# Fitting a helical minibinder to a barstar domain protein

The starting design was a helical minibinder of 65 residues, laid against a barstar (barnase inhibitor) domain-containing protein from Actinomycetes.

Target sequence: MAEVDSIVIDRNGYLDVRSRGAVTFDLDARLPDQVFKEDAGDSLFCEFDAVLTPEFWPALCAMARWHGDGRVELLVLEPDCDAFYLPEYRMYPAMSLSVEADVDDYWAAIGYEPGGDIMGSIAISANVIAVTGPSGRWGCWGERDPEVAVFRGFPNATARNEWCAQFGPFLEVSGALESYLPLTFPGRTVPDEYAAALTANYGPTGGQDSLPSSTIRPRC

Starting binder: MDRKKRRLLKFMRLLIRQLEKEERKEEDVDYFVSMYEILERRPERFSVEDIISVIQDLQSYLRSR

The predicted pose of the binder on its target:
């Protein structure tokens, strides 16, 4: 407690983070369905575990700063707050940190051990996470099964390319489906229905016969 | 491998990467890296509590600066 600069979130703080998360995401949806509410640009993918690392904090802050967000907020959707975190740990599974916080602050927040129990920390226990800022214009959605995180809200292709170069690697949906995602499914094969839905919801808008309504263009 | 052990070992790997970035005594780094490799190679030989104990030692070491 004394070593964590971020505030352990109380009930009202948790409800506020959840309310802001619901602006960015359909919190009841799960991949491969569309979880982002905003009309989108392109999506980039990485492995779920990468997001819950200290060195990932600058990548989240960069997205927040592009949209004028002074905070990054993380919400754990699974396990359930009422069924798991409150009964076992008396903890609300969310984080709200200033973009001025450093890597150590991020690490302390996601690694906080309620009652000294490491198994209750977000870094170890979280299965589904939603990350966004107060603007609702960018986000990261992650599911530990099947080891996937997806990002949206790049303001333009230049910003996306710089982000990829600095914090990568990241993949478009086809790259993820051909590389690490199959390894997380039984038989090392992504089910056709899952792959089709993920591609339909998170794929490029299709160069020649699709219209980008904004200037965002995925390429990583 | 047990689901709890897998999560603990992934968490320990993150701490090891932090340890390797910091300028610490080579002997101490080698000790924790070796412990991680032993646990990761044969997790069935160790209890969940054994793995947690090593993680706690590593966390304490990282805080000792």
């Amino acid at each position: 407690m004394a070593e964590v600069d971020s505030i352990v979130i109380d009930r009202n703080g948790y409800l506020d983070v959840r309310s802001r998360g619901a602006v960015t995401f359909d919190l009841d949806a799960r991949l491969p369905d569309q979880v982002f509410k905003e009309d989108a640009g392109d999506s980039l993918f990485c492995e779920f575990d990468a997001v819950l690392t200290p060195e990932f904090w600058p990548a989240l802050c960069a997205m927040a700063r592009w949209h004028g967000d002074g905070r990054v907020e993380l919400l754990v959707l699974e396990p359930d707050c009422d069924a798991f975190y409150l009964p076992e740990y008396r903890m609300y599974p969310a984080m709200s940190l200033s973009v001025e916080a450093d890597v150590d602050d991020y690490w302390a927040a996601i690694g906080y051990e309620p009652g000294g129990d490491i198994m209750g920390s977000i870094a170890i226990s979280a299965n589904v996470i939603a990350v966004t800022g107060p603007s609702g214009r960018w986000g990261c959605w992650g599911e530990r099964d099947p080891e996937v995180a997806v990002f949206r809200g790049f303001p333009n292709a230049t910003a996306r390319n710089e982000w990829c170069a600095q914090f990568g690697p990241f993949l478009e949906v086809s790259g993820a489906l051909e590389s690490y995602l199959p390894l997380t499914f039984p038989g090392r094969t992504v089910p056709d229905e899952y792959a089709a839905a993920l591609t339909a919801n998170y794929g490029p808008t299709g160069g020649q016969d699709s219209l980008p309504s904004s200037t965002i263009r995925p390429r990583c | 491998m047990d689901r709890k052990k897998r999560r603990l070992l992934k968490f320990m790997r993150l701490l090891i990467r932090q340890l390797e970035k910091e300028e610490r005594k080579e002997e101490d780094v080698d000790y924790f890296v070796s412990m991680y490799e032993i646990l990761e190679r044969r997790p069935e030989r160790f209890s969940v509590e054994d793995i947690i104990s090593v993680i706690q030692d590593l966390q304490s070491y990282l805080r000792s600066r």

Every structure here is a prediction, and every statement about binding rests on a computed assessment of the interface rather than on a measurement.

Helix 1 of the binder supplied most of the contacts. Its L8, F11, L14 and L15 covered a largely hydrophobic patch made of the target's T53, W107, I118, M119, A123 and I124. Around that patch, the binder's R3, K10, R17 and K21 formed salt bridges with acidic target residues, and its R7 made hydrogen bonds near the target's I124. From helix 3, I52 and I55 leaned on the target's I118, while Q59 hydrogen-bonded to the target's E113.

A script chose the mutations, and each round was built on and compared with the current lead, the best design up to that point.

## Round 1: I52→T

With I52→T in helix 3, the design was predicted to bind worse. The isoleucine had rested against the target's I118, but the threonine variant could not be placed on the target with confidence. Threonine is branched like isoleucine, yet smaller and polar, so it probably made a poor partner for a hydrocarbon side chain. The starting design remained the current lead.

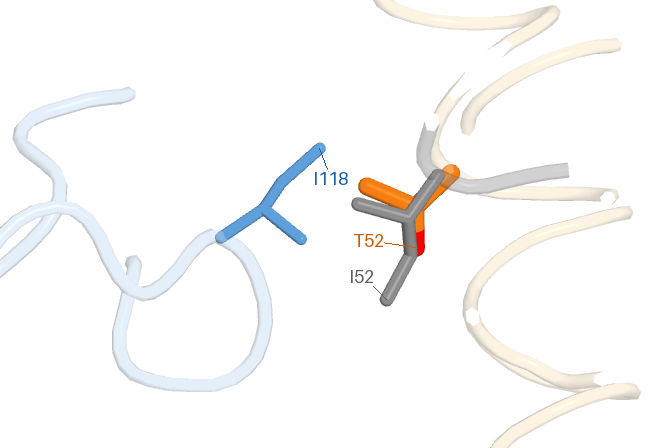
The binder's I52→T beside the target's I118, with the old side chain in gray, the new one in orange and target residues in blue. The close-ups each come from a single predicted structure, whose polar contacts are dashed; the text counts only contacts that most of the models share.

## Round 2: L15→V

Shortening a helix 1 side chain with L15→V left predicted binding about the same. Valine touched the target's W107 just as leucine had, although the binder's I55 lost its contact with the target's I118. A smaller hydrophobic residue seemed sufficient beside the tryptophan, but it offered no advantage, and leucine stayed.

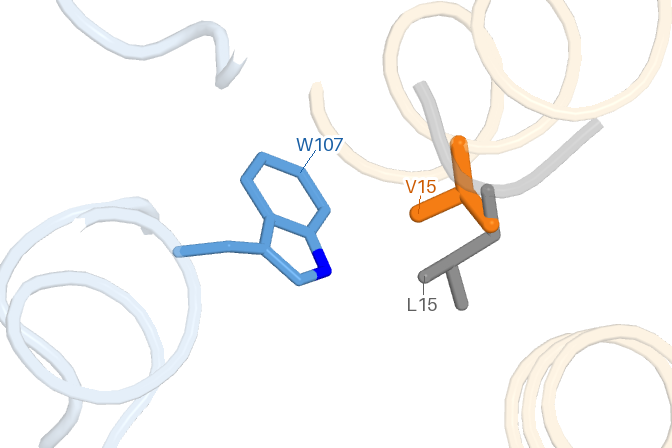
L15→V on the binder, shown with the target's W107.

## Round 3: I52→F

The mutation I52→F gave what was expected to be a far weaker binder. Where isoleucine had met the target's I118, there was now no reliable model of the complex to inspect. Phenylalanine is amply hydrophobic, so the trouble may have been its large, rigid ring. Together with round 1, this suggested that both shape and polarity mattered here, and I52 was retained.

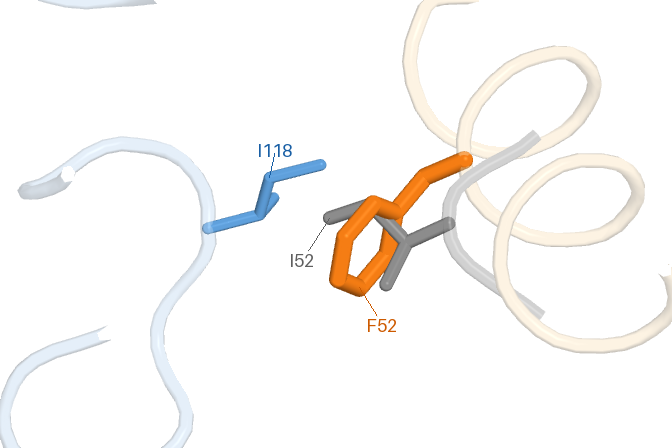
The binder's I52→F next to I118 of the target.

## Round 4: Q56→R

One turn further along helix 3 came Q56→R, and its predicted effect was positive. Glutamine had made no consistent contact with the target. Arginine formed a salt bridge with the target's E113 and also lay against its I118, while elsewhere the binder's L14 picked up the target's D49 and I55 lost I118.

Arginine suits a spot where an acid borders a hydrophobic residue, because its hydrocarbon stem can cover one while its charged tip reaches the other. This variant became the current lead.

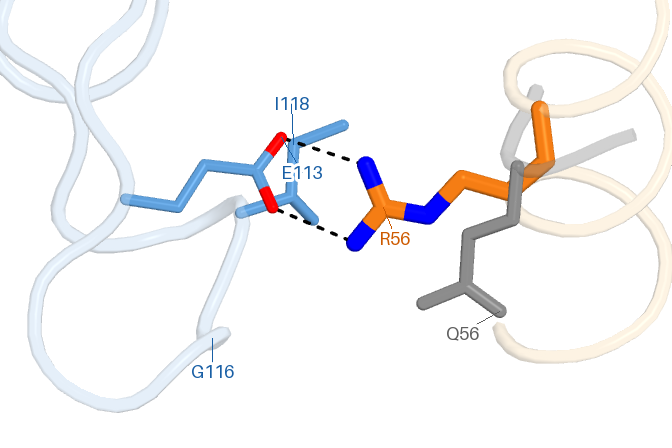
Q56→R on the binder, with the target's E113, G116 and I118.

## Round 5: R7→N

Back in helix 1, R7→N was predicted to bind better. The arginine had hydrogen-bonded to the target's N127 and to the backbone of I124 and S125, but it also sat close to the target's R144, another positive charge. Asparagine gave up the S125 bond, kept those to I124 and N127, and nestled against I124 and R144.

The likely benefit was relief from charge repulsion while much of the hydrogen bonding survived. The binder's R6 also gained a salt bridge with the target's D145, and L8 gained contact with the target's I124. N7 was carried forward alongside R56.

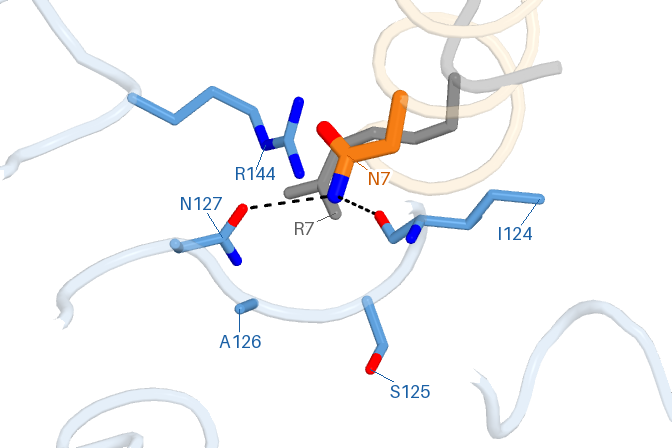
The binder's R7→N among the target's I124, S125, A126, N127 and R144.

## Round 6: R56→A

Trimming the helix 3 arginine with R56→A had a negative predicted effect. Alanine kept neither the salt bridge to the target's E113 nor the contact with its I118. Although alanine favors helices, it cannot span that distance, which supported the idea that arginine helped through its reach and charge. The current lead kept R56.

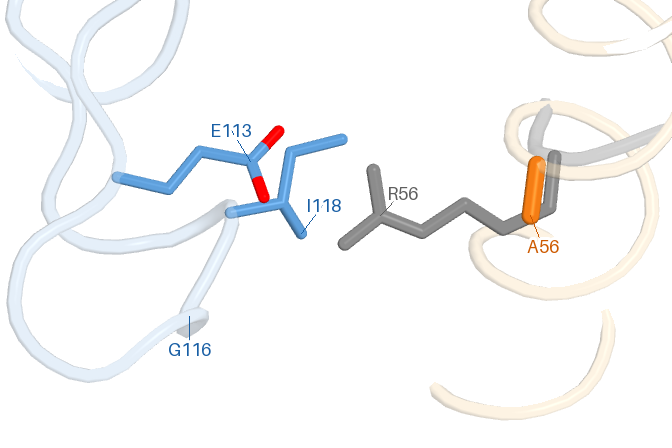
R56→A on the binder, facing the target's E113, G116 and I118.

## Round 7: N7→W

The design carrying N7→W in helix 1 was expected to be a much weaker binder. Tryptophan spread across the target's P79, F84, M119, I124, S125 and R144, but the asparagine's hydrogen bonds to N127 and the I124 backbone disappeared.

Touching more of the target did not compensate. Both arginine and asparagine had satisfied those polar groups, and a bulky ring may have covered them without supplying a partner. Asparagine remained in place.

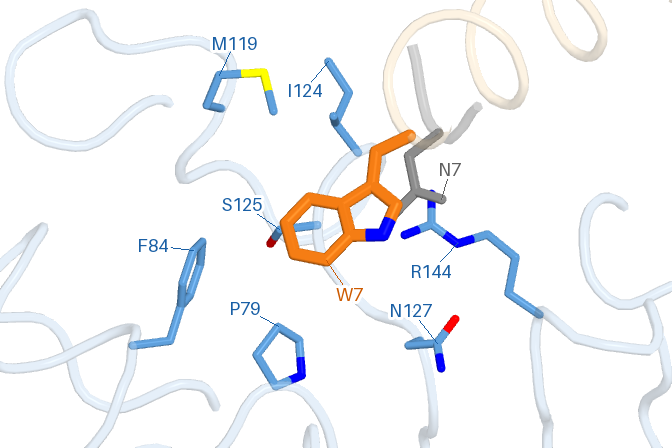
The binder's N7→W with the target's P79, F84, M119, I124, S125, N127 and R144.

## Round 8: K21→H

Further down helix 1, K21→H made no real difference to predicted binding. Lysine had formed a salt bridge with the target's E55, whereas the shorter, mostly neutral histidine found no lasting partner. Salt bridges at the rim of an interface compete with water and often contribute little, which may have been the case here. The current lead was unchanged.

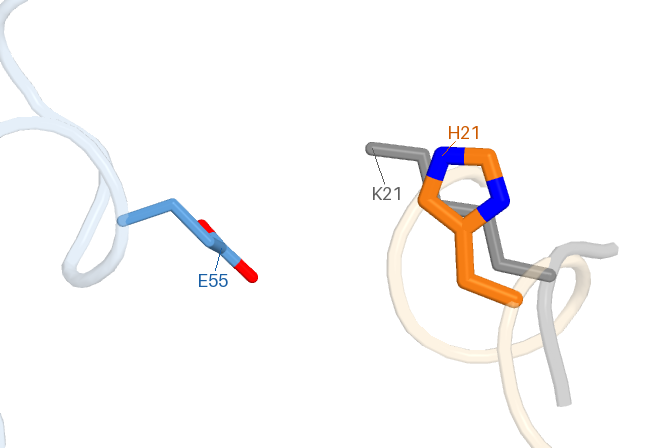
K21→H on the binder, near the target's E55.

## Round 9: L8→H

With L8→H in helix 1, the binder was predicted to bind far worse. Leucine had been tucked against the target's M119 and I124, and the histidine variant yielded no trustworthy binding arrangement. Those target side chains offer little to a polar ring, so a mismatch with this greasy surface was a plausible cause. L8 stayed.

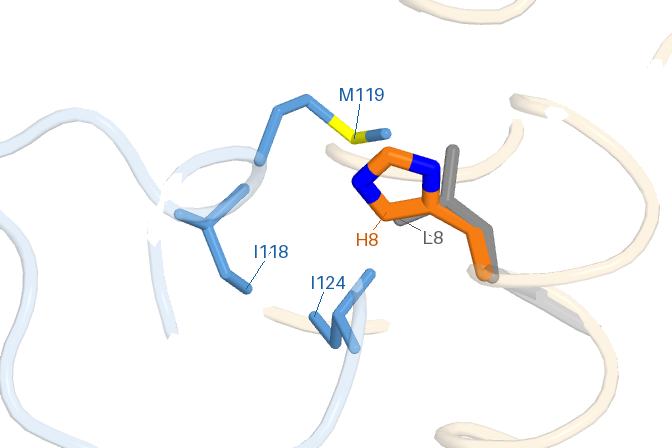
The binder's L8→H, with the variant overlaid on the earlier design's pose, beside the target's I118, M119 and I124.

## Round 10: L8→I, F11→M, R13→G and I52→V

This round combined L8→I, F11→M and R13→G in helix 1 with I52→V in helix 3, and the predicted effect was strongly negative. I8 still met the target's M119 and I124. M11 held on to the target's W107 and I124 but lost A123, and V52 kept I118 but lost M119, which I52 had reached in the current lead.

Glycine removed R13's salt bridge to the target's D49, and the binder's N7 lost its hydrogen bond to N127. Glycine also tends to destabilize helices. Several modest losses may have added up, but no single mutation could be blamed from this variant, and none was kept.

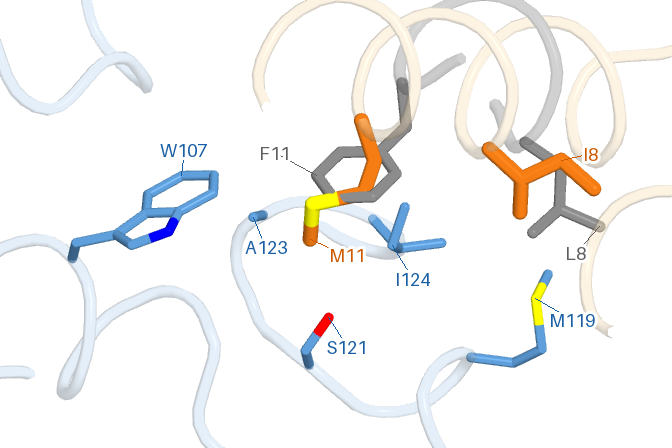
The binder's F11→M and L8→I, with the target's W107, M119, S121, A123 and I124.

## Round 11: F11→M

Tried alone, F11→M was predicted to bind worse. Methionine touched the same target residues as phenylalanine, namely W107, A123 and I124, so the contacts did not explain the result. A flat, rigid ring may simply fill that space better than a flexible chain. The drop was smaller than in round 10, suggesting that the other mutations there had added to the cost. F11 was retained.

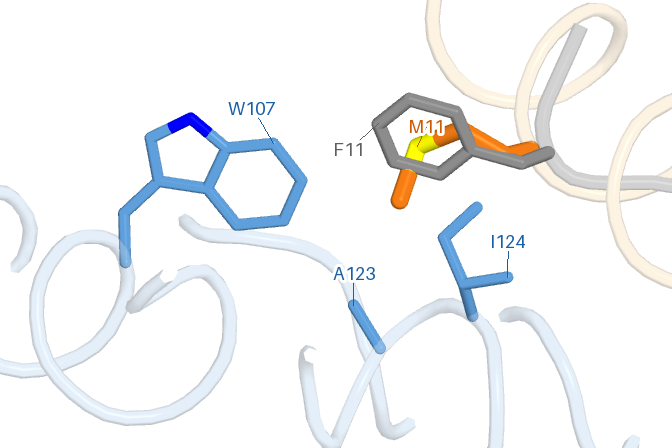
F11→M on the binder, against the target's W107, A123 and I124.

## Round 12: F11→R

At the same helix 1 position, F11→R was expected to make a weaker binder. Arginine still lay against the target's W107, A123 and I124, and it added a hydrogen bond to the backbone of the target's L52. The binder's Q18 also gained contact with the target's P54.

Placing a charge in hydrophobic surroundings probably cost more than these additions returned. Like methionine, arginine also lacked the aromatic ring, and phenylalanine again stayed.

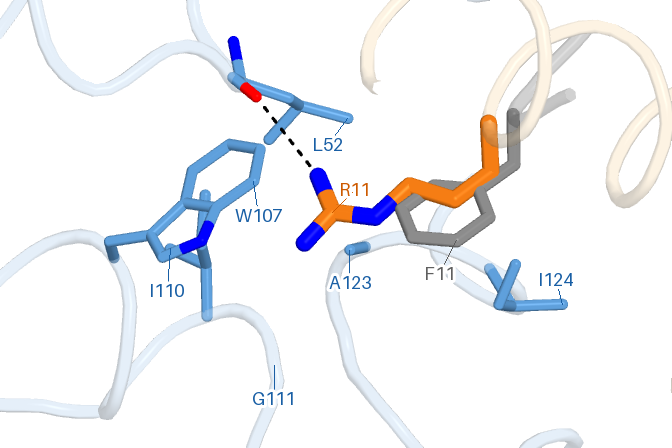
The binder's F11→R with the target's L52, W107, I110, G111, A123 and I124.

## Round 13: R3→N

Near the start of helix 1, R3→N was predicted to bind about as well as the current lead. The salt bridge from arginine to the target's D145 vanished, and asparagine made no steady contact in its place. The binder's R6, which also paired with D145, gained a hydrogen bond to the target's N127 and may have offset the loss. The mutation was not adopted.

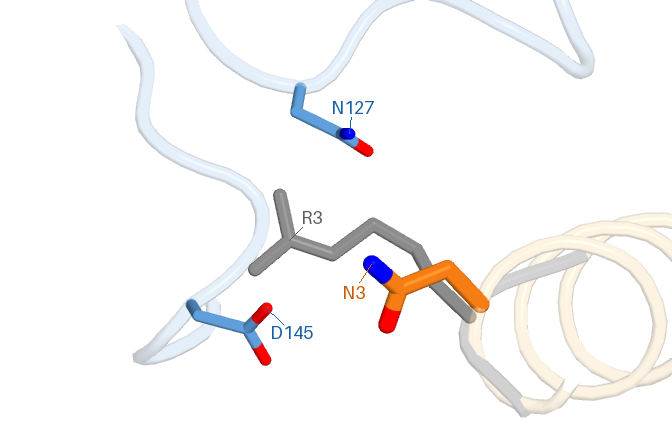
R3→N on the binder, shown with the target's N127 and D145.

## Round 14: R6→Y

One turn along helix 1, R6→Y produced what was expected to be a stronger binder. It exchanged arginine's salt bridge with the target's D145 for contact with R144 and a hydrogen bond to E147.

Tyrosine offers a neutral ring that can lie along an arginine side chain, plus a hydroxyl that can donate a hydrogen bond to a carboxylate. As in round 5, removing a positive charge near the target's R144 may also have helped. Y6 joined N7 and R56 in the current lead.

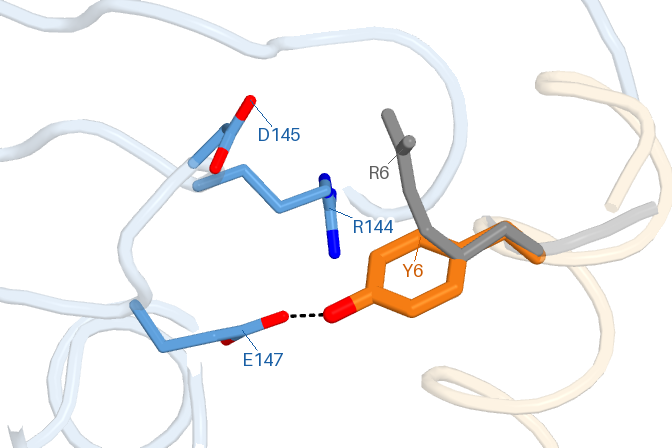
The binder's R6→Y beside the target's R144, D145 and E147.

## Round 15: L14→I, R42→N, R45→N and R65→Q

L14→I in helix 1 arrived together with R42→N, R45→N and R65→Q in loop regions, and the combination was predicted to bind better. Leucine had touched the target's D49, while isoleucine reached its L52 and T53 as well. The binder's Q18 gained contact with the target's P54, and K10 stayed against the target's D49 but lost their salt bridge.

None of the loop positions consistently touched the target before or after. A better fit at position 14 was therefore a plausible explanation, but the loop mutations lowered the binder's positive charge and could have acted indirectly. Their contributions were not separated, and all four were kept.

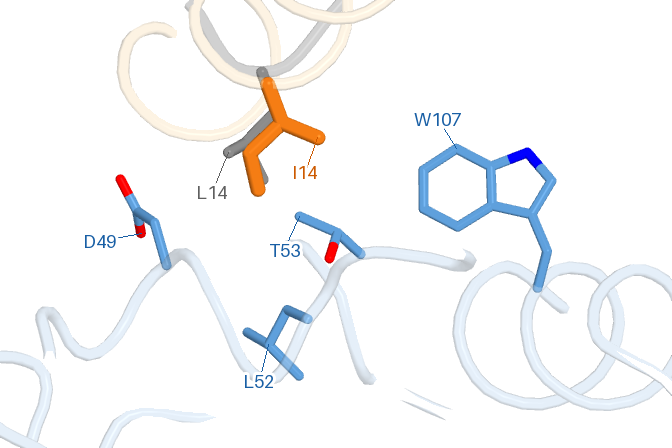
L14→I on the binder, with the target's D49, L52, T53 and W107.

## What this target wants

The best design overall came from round 15 and carried R6→Y, R7→N, L14→I, R42→N, R45→N, Q56→R and R65→Q. It was predicted to bind far better than the starting design, with a confidently modelled interface.

Final binder: MDRKKYNLLKFMRILIRQLEKEERKEEDVDYFVSMYEILERNPENFSVEDIISVIRDLQSYLRSQ

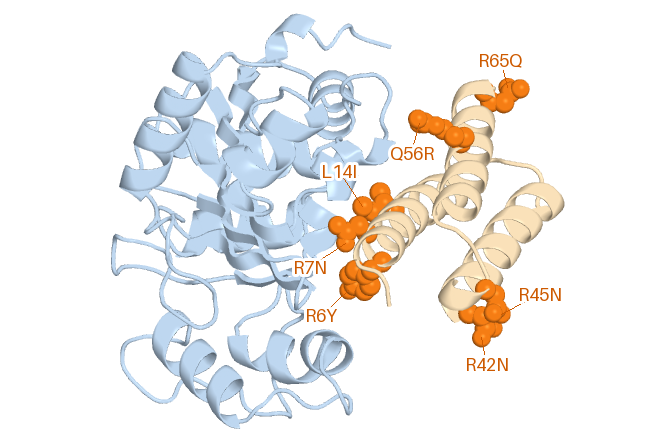
The whole final complex, with the target in pale blue, the binder in pale orange and side chains that differ from the start as orange spheres.

The predictions favor a well-fitted hydrophobic center: leucine at binder position 8 against the target's M119 and I124, phenylalanine at 11 against W107, A123 and I124, and isoleucine at 52 against I118. Position 15 accepts leucine or valine beside W107. Isoleucine at 14 fits near the target's L52 and T53, though it was only tried in combination.

Around that center, they favor neutral hydrogen-bonding residues near the target's R144, with asparagine at binder position 7 and tyrosine at 6. Arginine at 56 supplies the length and charge to engage both E113 and I118 of the target. The salt bridges from binder positions 3 and 21 each appear dispensable.

The predictions argue against polar or charged residues in the hydrophobic center, a flexible substitute for F11, bulky rings at 7 or 52, and a short side chain at 56. On this surface, they reward matching each spot's shape and chemistry more reliably than adding contacts.